The site on this tetratricopeptide repeat protein from Bacillota mixes two kinds of chemistry. Its helices carry many aspartates and glutamates, with aromatic and aliphatic side chains lying among them, so a nanobody has to cover nonpolar surface right beside charges that are costly to take out of water. All structures and outcomes here are computed rather than measured, and real binding may differ.

Target sequence: MELFSKKKNEEVAIDELTLQIKAKLDELAEKGSQLEEEEQYEEAIQVWKEALSLIPEPQQFYSETMWFLAAIGDIYFQKRQYEKAHECFDKARGNLSGEGYGNPFVMLRLGECCLEIGDEKNATEYLLRAYMFEGKEIFEPDEDGNDDGKKYFDYLRTHVENIE

Starting nanobody: QGQLVESGGGLVQPGGSLRLSCADAGDVSSFDDMAWYRQAPGKERELVARIRWDGITSYADFVKGRFTISRDNAKSTLYLQMNSLKPEDTAMYYCARRDYRKPAVIYWGQGTRVTVSA

Predicted starting complex, target first:
Amino acid sequence: MELFSKKKNEEVAIDELTLQIKAKLDELAEKGSQLEEEEQYEEAIQVWKEALSLIPEPQQFYSETMWFLAAIGDIYFQKRQYEKAHECFDKARGNLSGEGYGNPFVMLRLGECCLEIGDEKNATEYLLRAYMFEGKEIFEPDEDGNDDGKKYFDYLRTHVENIE
Amino acid sequence: QGQLVESGGGLVQPGGSLRLSCADAGDVSSFDDMAWYRQAPGKERELVARIRWDGITSYADFVKGRFTISRDNAKSTLYLQMNSLKPEDTAMYYCARRDYRKPAVIYWGQGTRVTVSA
Repeated sequence: MELFSKKKNEEVAIDELTLQIKAKLDELAEKGSQLEEEEQYEEAIQVWKEALSLIPEPQQFYSETMWFLAAIGDIYFQKRQYEKAHECFDKARGNLSGEGYGNPFVMLRLGECCLEIGDEKNATEYLLRAYMFEGKEIFEPDEDGNDDGKKYFDYLRTHVENIE
Repeated sequence: QGQLVESGGGLVQPGGSLRLSCADAGDVSSFDDMAWYRQAPGKERELVARIRWDGITSYADFVKGRFTISRDNAKSTLYLQMNSLKPEDTAMYYCARRDYRKPAVIYWGQGTRVTVSA
């Protein structure tokens, strides 16, 4: 059954969250983001876990699940807790019948986590997918000047032919 | 770092149409999710329509086929075509962006006013 596959420009055919739940999820998303900006990382994670708890099972039917998994996972990634980050991004990868495979950030972070935990086969696969979506720009320094992506782009260039 | 700027609002009679536009001078990615929200005086901001990075759209129930969200990635512009407008559609309309790198974060535009009255 292809419940999670969607054609481009189609209305979502799977049941939608109610407006009340959507409003609450937006509120919790913003609250967690504010806590993250204030460097209250554990509090941000807890707020986003609360958001996840409001999403009905099976949670993978909802894009909102991927939002919060990616947010939580990225805090773990920035804290260099790669096993925990890997868990979050691997679950995000499976969201909406492969939608996570189509998200360049999920691919980037999952590939980076894989490399850090020693899973080179999957690291190469996911980093290559991120590159195929955005090119080298997805690895370039962020607006704060963090150039952590260089390590992973260099890894990709040495393991895959024709990477610029 | 770009700022979302809405335009196309105005005063219109019931049954009329407006097309809202939202532009960003630099940083909207084709992988970002985009949305329109609205807020009437004294009410909470509510989702109107969302378009995913892959083009899949969704609409609030109150839209009932009257509005169409679309995007032009070449122009980095989001649109909301609003037809069969009703007085209850009167609100500030906001463009919203979810950066694919930080999807829990919502970046808001400044809003454009839509007034539907005789």

Residues are numbered sequentially along each chain, not by an antibody scheme. Each mutant is made from, and compared with, the parent sequence, meaning the best design so far.

Pro103Leu, in the binder's CDR3, is predicted to impair binding greatly. The proline rests against target Trp67 and Ala70, whereas the mutant cannot be placed reliably on the target. Leucine offers more nonpolar surface but gives up proline's restraint on the backbone, a trade this sequence apparently cannot absorb. The starting design remains the parent sequence.

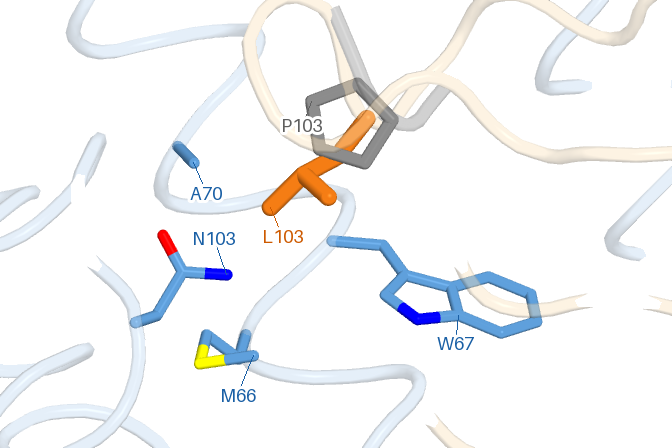
Pro103Leu, with the old side chain in gray, the new one in orange, and target Met66, Trp67, Ala70 and Asn103 in blue. The close-ups each come from a single predicted structure, whose polar contacts are dashed; the text follows the consensus of the predictions, so the two can differ.

Asp33Glu+Pro103Leu is predicted to improve binding. In CDR1, Asp33 only grazes target Trp67, while glutamate, one methylene longer, packs against it. Leu103 lies on target Met66 and Trp67 in place of the proline's Trp67 and Ala70, and binder Trp53 gains contact with target Glu99. Since the leucine alone is unfavorable, Glu33 makes the difference in this pairing, though its effect without the leucine is untested. Both edits are carried forward.

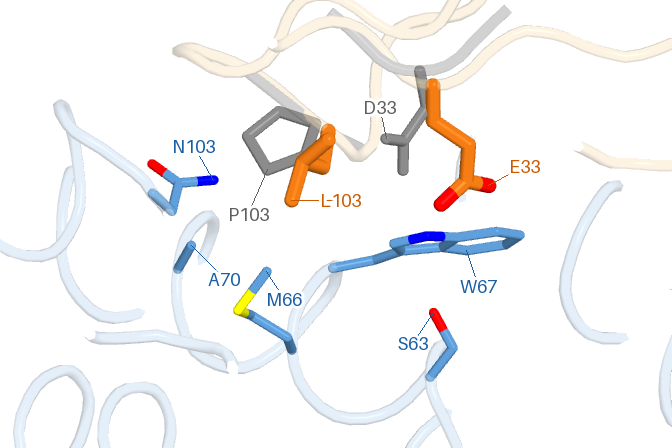
Asp33Glu+Pro103Leu beside target Ser63, Met66, Trp67, Ala70 and Asn103.

Arg98Tyr+Arg101Trp is predicted to impair binding severely. In the parent sequence, CDR3 Arg98 forms a salt bridge with target Asp26 and leans on Trp67, while Arg101 lies against target Phe105. The mutant has no dependable bound arrangement. Removing two positive charges that face an acidic surface is a plausible cause, but the loss cannot be assigned to either edit, and neither is kept.

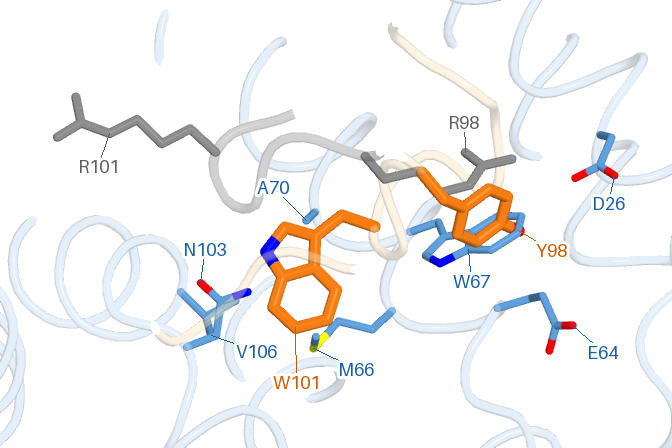
Arg98Tyr+Arg101Trp laid onto the pose of the parent sequence, with target residues including Asp26, Glu64 and Trp67.

Tyr100Ile is also predicted to impair binding greatly. The CDR3 tyrosine covers target Pro104 and Phe105 and hydrogen bonds to Glu134, serving both a nonpolar patch and its acidic edge. Isoleucine is shorter and has neither ring nor hydroxyl, which may be why no convincing complex emerges. Tyrosine stays.

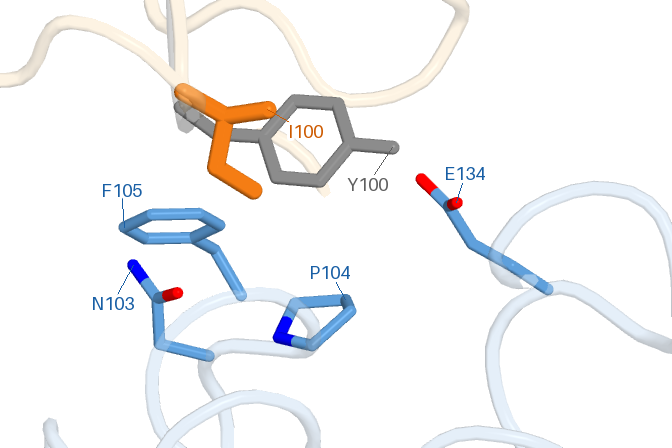
Tyr100Ile near target Asn103, Pro104, Phe105 and Glu134.

In CDR1, Phe31Ile is predicted to impair binding by a wide margin. The phenyl ring spans target Pro104, Phe133 and Glu134, and with isoleucine the binder's placement becomes uncertain. Both residues are hydrophobic, so this parent sequence seems to depend on the ring's shape or reach. The edit is dropped.

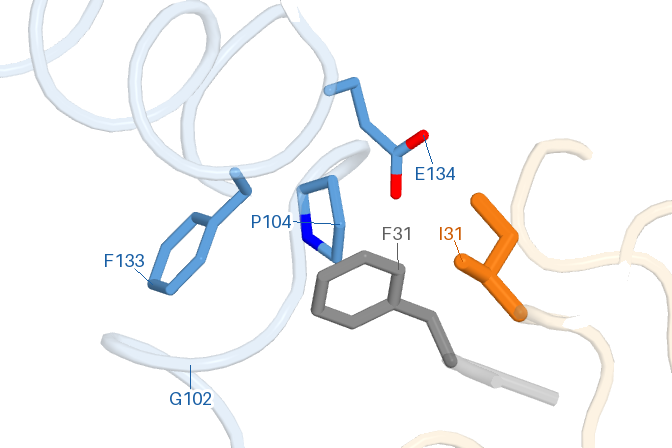
Phe31Ile with target Gly102, Pro104, Phe133 and Glu134.

Val105Lys is predicted to improve binding. This CDR3 valine makes only glancing contact with target Ser33, whereas lysine reaches target Glu37 and forms a salt bridge. Binder Ile106 also gains packing on target Asp26, although the contacts of binder Glu33 with Trp67 and binder Trp53 with Glu99 fall away. A long, positive side chain appears to put an underused position to work, and the mutant becomes the parent sequence.

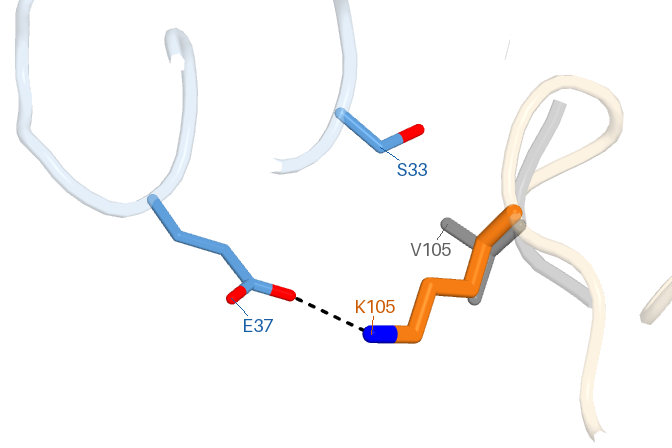
Val105Lys beside target Ser33 and Glu37.

Next door, Ala104Asn is predicted to impair binding. Alanine fits against target Ala29 and Trp48, with a backbone hydrogen bond to Ser33. Asparagine keeps these and extends to target Phe68 and Ala71. Elsewhere, binder Asp61 meets target Asp15, and binder Leu103 loses target Met66. The added contact probably comes at the price of pushing a polar amide into a largely nonpolar recess. Alanine is retained.

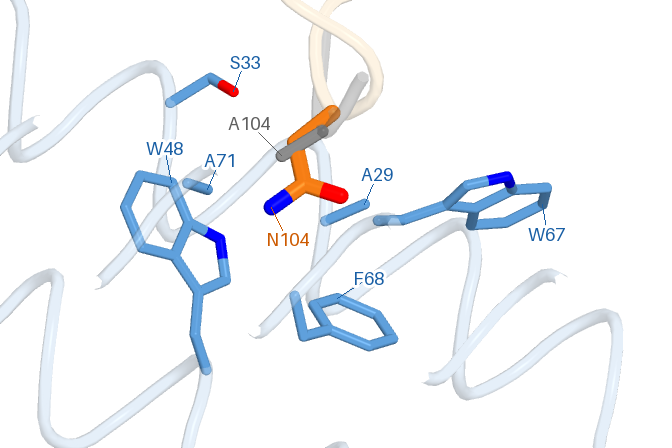
Ala104Asn among target Ala29, Ser33, Trp48, Trp67, Phe68 and Ala71.

Trp53Arg, in CDR2, is predicted to improve binding. Tryptophan lies on target Gly102, while arginine forms a salt bridge with target Glu134. The surroundings shift too: binder Glu33 regains target Trp67, binder Tyr100 packs against Glu134, and binder Arg98 comes close to the like charge of target Lys22. Binder Phe31 loses its packing on Pro104, Phe133 and Glu134, so those contacts appear dispensable in this setting. The new charge pair and packing seem to outweigh the costs, and the edit joins the parent sequence.

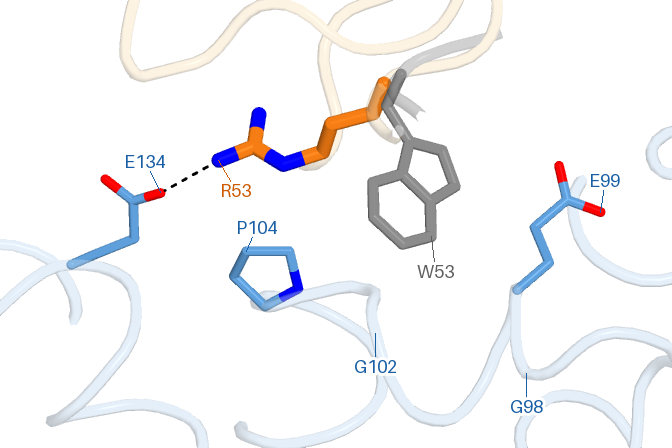
Trp53Arg with target Gly98, Glu99, Gly102, Pro104 and Glu134.

Ser29Tyr is predicted to impair binding sharply. The CDR1 serine just brushes target Glu134, and tyrosine finds no consistent partner on the target. These contacts do not explain so large a loss. Serine stays.

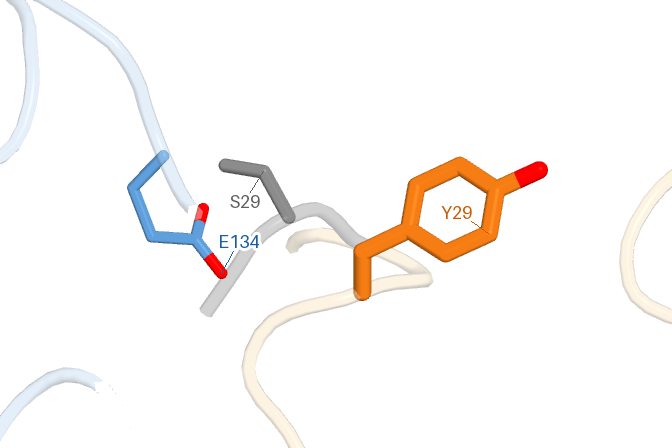
Ser29Tyr near target Glu134.

Ala104Thr is predicted to impair binding. Threonine preserves alanine's contact with target Trp48 and its backbone hydrogen bond to Ser33, then adds packing on Ala29 and Phe68 and a further hydrogen bond to Ser33. Meanwhile, binder Arg52 loses its packing on target Glu99. As with asparagine, a larger, more polar residue gains contacts locally while one disappears elsewhere, suggesting that extra bulk here disturbs how the binder sits. The edit is discarded.

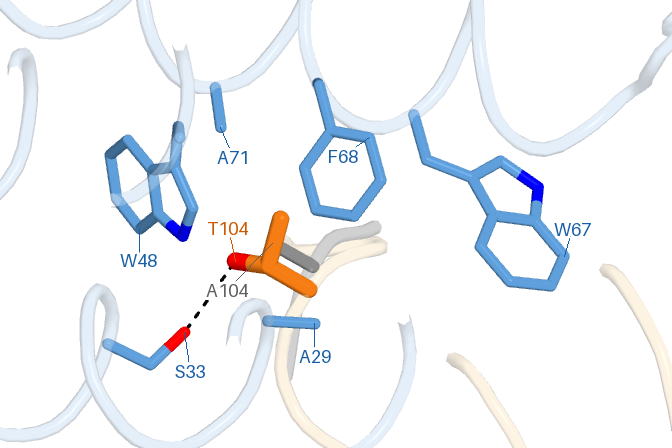
Ala104Thr among target Ala29, Ser33, Trp48, Trp67, Phe68 and Ala71.

Tyr100Arg is likewise predicted to impair binding. Arginine exchanges the ring's packing on target Pro104, Phe105 and Glu134 for a salt bridge to Glu134, and binder Lys102 gains another with target Asp74. The charge pairs apparently do not repay the lost packing, perhaps because binder Arg53 already engages Glu134. Taken with the isoleucine mutant, this points to a preference for tyrosine's broad, flat side chain, which is kept.

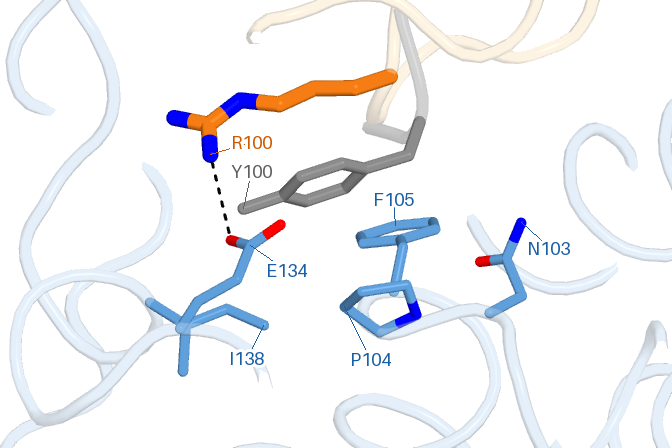
Tyr100Arg beside target Asn103, Pro104, Phe105, Glu134 and Ile138.

Together, Arg50Gly+Arg101His are predicted to impair binding greatly. Position 50, in CDR2, has no lasting target contact before or after. His101 still lies on target Phe105 but lacks the arginine's salt bridge to Asp147. Binder Arg52 loses both its packing and its salt bridge with target Glu99, while binder Tyr59 and Asp61 form backbone hydrogen bonds with target Ile14. The lost charge pairs may account for the result, though the two edits cannot be separated. Neither goes forward.

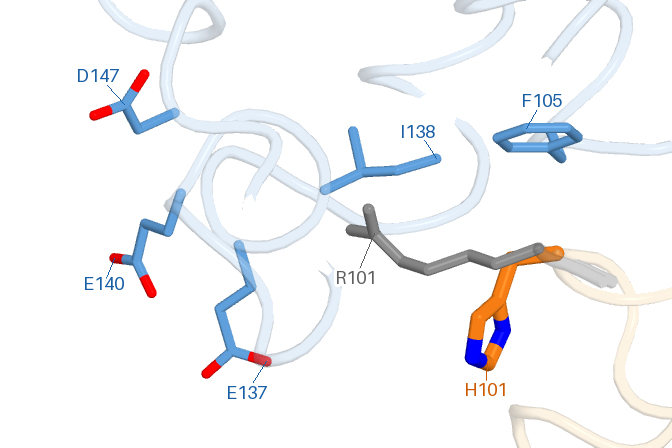
The Arg101His edit with target Phe105, Glu137, Ile138, Glu140 and Asp147.

Lys105Val, which restores the original residue, is predicted to impair binding heavily. The salt bridge to target Glu37 disappears, leaving valine in marginal contact with Ser33. Binder Arg98 is no longer close to target Lys22, but that relief does not compensate. With the exchange now seen in both directions, the Glu37 pairing is the likely source of lysine's advantage, and lysine remains.

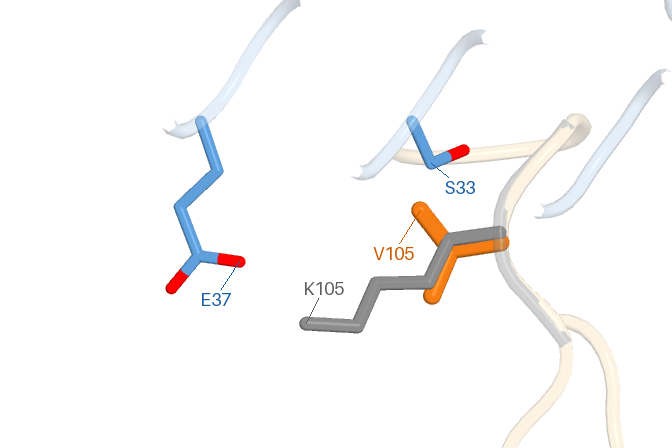
Lys105Val beside target Ser33 and Glu37.

In CDR2, Arg52Ser is predicted to impair binding greatly. Arginine both lies along target Glu99 and pairs with its carboxylate, whereas serine holds no stable contact. A short, neutral side chain presumably has neither the reach nor the charge to engage this target loop. The parent sequence is unchanged.

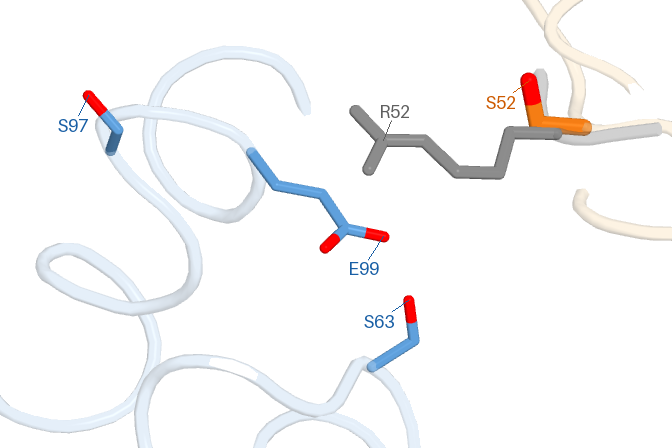
Arg52Ser near target Ser63, Ser97 and Glu99.

Ser29Asn+Arg98Gly is predicted to impair binding severely. Ser29 scarcely meets target Glu134, while Arg98 bridges to target Asp26 and rests on Trp67, despite the nearby Lys22. The mutant cannot be positioned with confidence. Glycine removes the arginine's side-chain interactions and may loosen CDR3, but Ser29Tyr shows that position 29 is sensitive too, so either edit could contribute. Both are left behind.

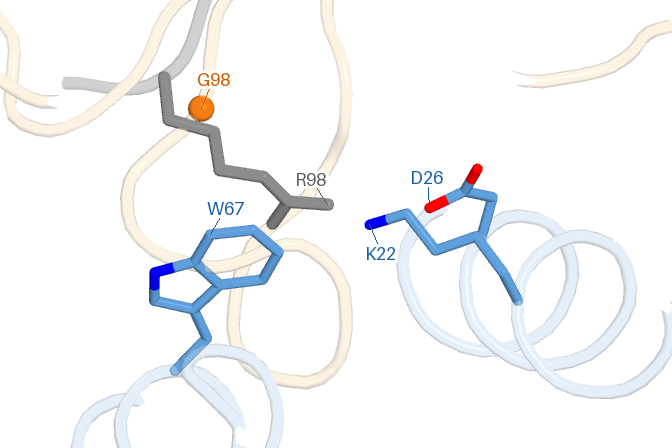
The Arg98Gly edit laid onto the pose of the parent sequence, with target Lys22, Asp26 and Trp67.

The best design overall carries Asp33Glu+Trp53Arg+Pro103Leu+Val105Lys. The combination is predicted to improve binding greatly over the starting nanobody, and its interface is modelled with confidence.

Final sequence: QGQLVESGGGLVQPGGSLRLSCADAGDVSSFDEMAWYRQAPGKERELVARIRRDGITSYADFVKGRFTISRDNAKSTLYLQMNSLKPEDTAMYYCARRDYRKLAKIYWGQGTRVTVSA

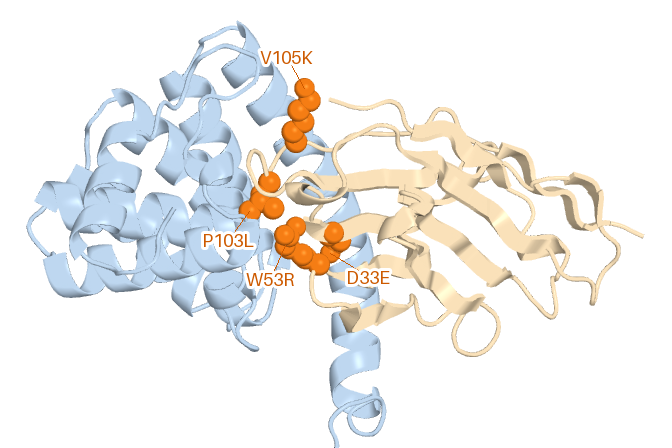
The whole final complex, with the target in pale blue, the binder in pale orange, and side chains that differ from the start as orange spheres.

The predictions favor long, positive side chains placed where they can reach the target's carboxylates. Binder Arg52 pairs with target Glu99, Arg53 with Glu134, Arg98 with Asp26, Arg101 with Asp147, Lys102 with Glu36, and Lys105 with Glu37. Single edits support this most directly at positions 52, 53 and 105. From the framework, binder Tyr37 and Trp108 add hydrogen bonds to target Asp26 and Glu30, though neither is tested by an edit.

Between these charges, the predictions favor well-fitted packing: tyrosine at binder position 100 over target Pro104 and Phe105, a small alanine at 104 against target Trp48, and leucine at 103 on target Trp67, provided glutamate accompanies it at 33. They disfavor removing the paired basic residues, replacing the ring at 100 even for a salt bridge, putting larger polar residues at 104, and placing tyrosine at 29. Isoleucine at 31 is also disfavored, at least while position 53 is tryptophan.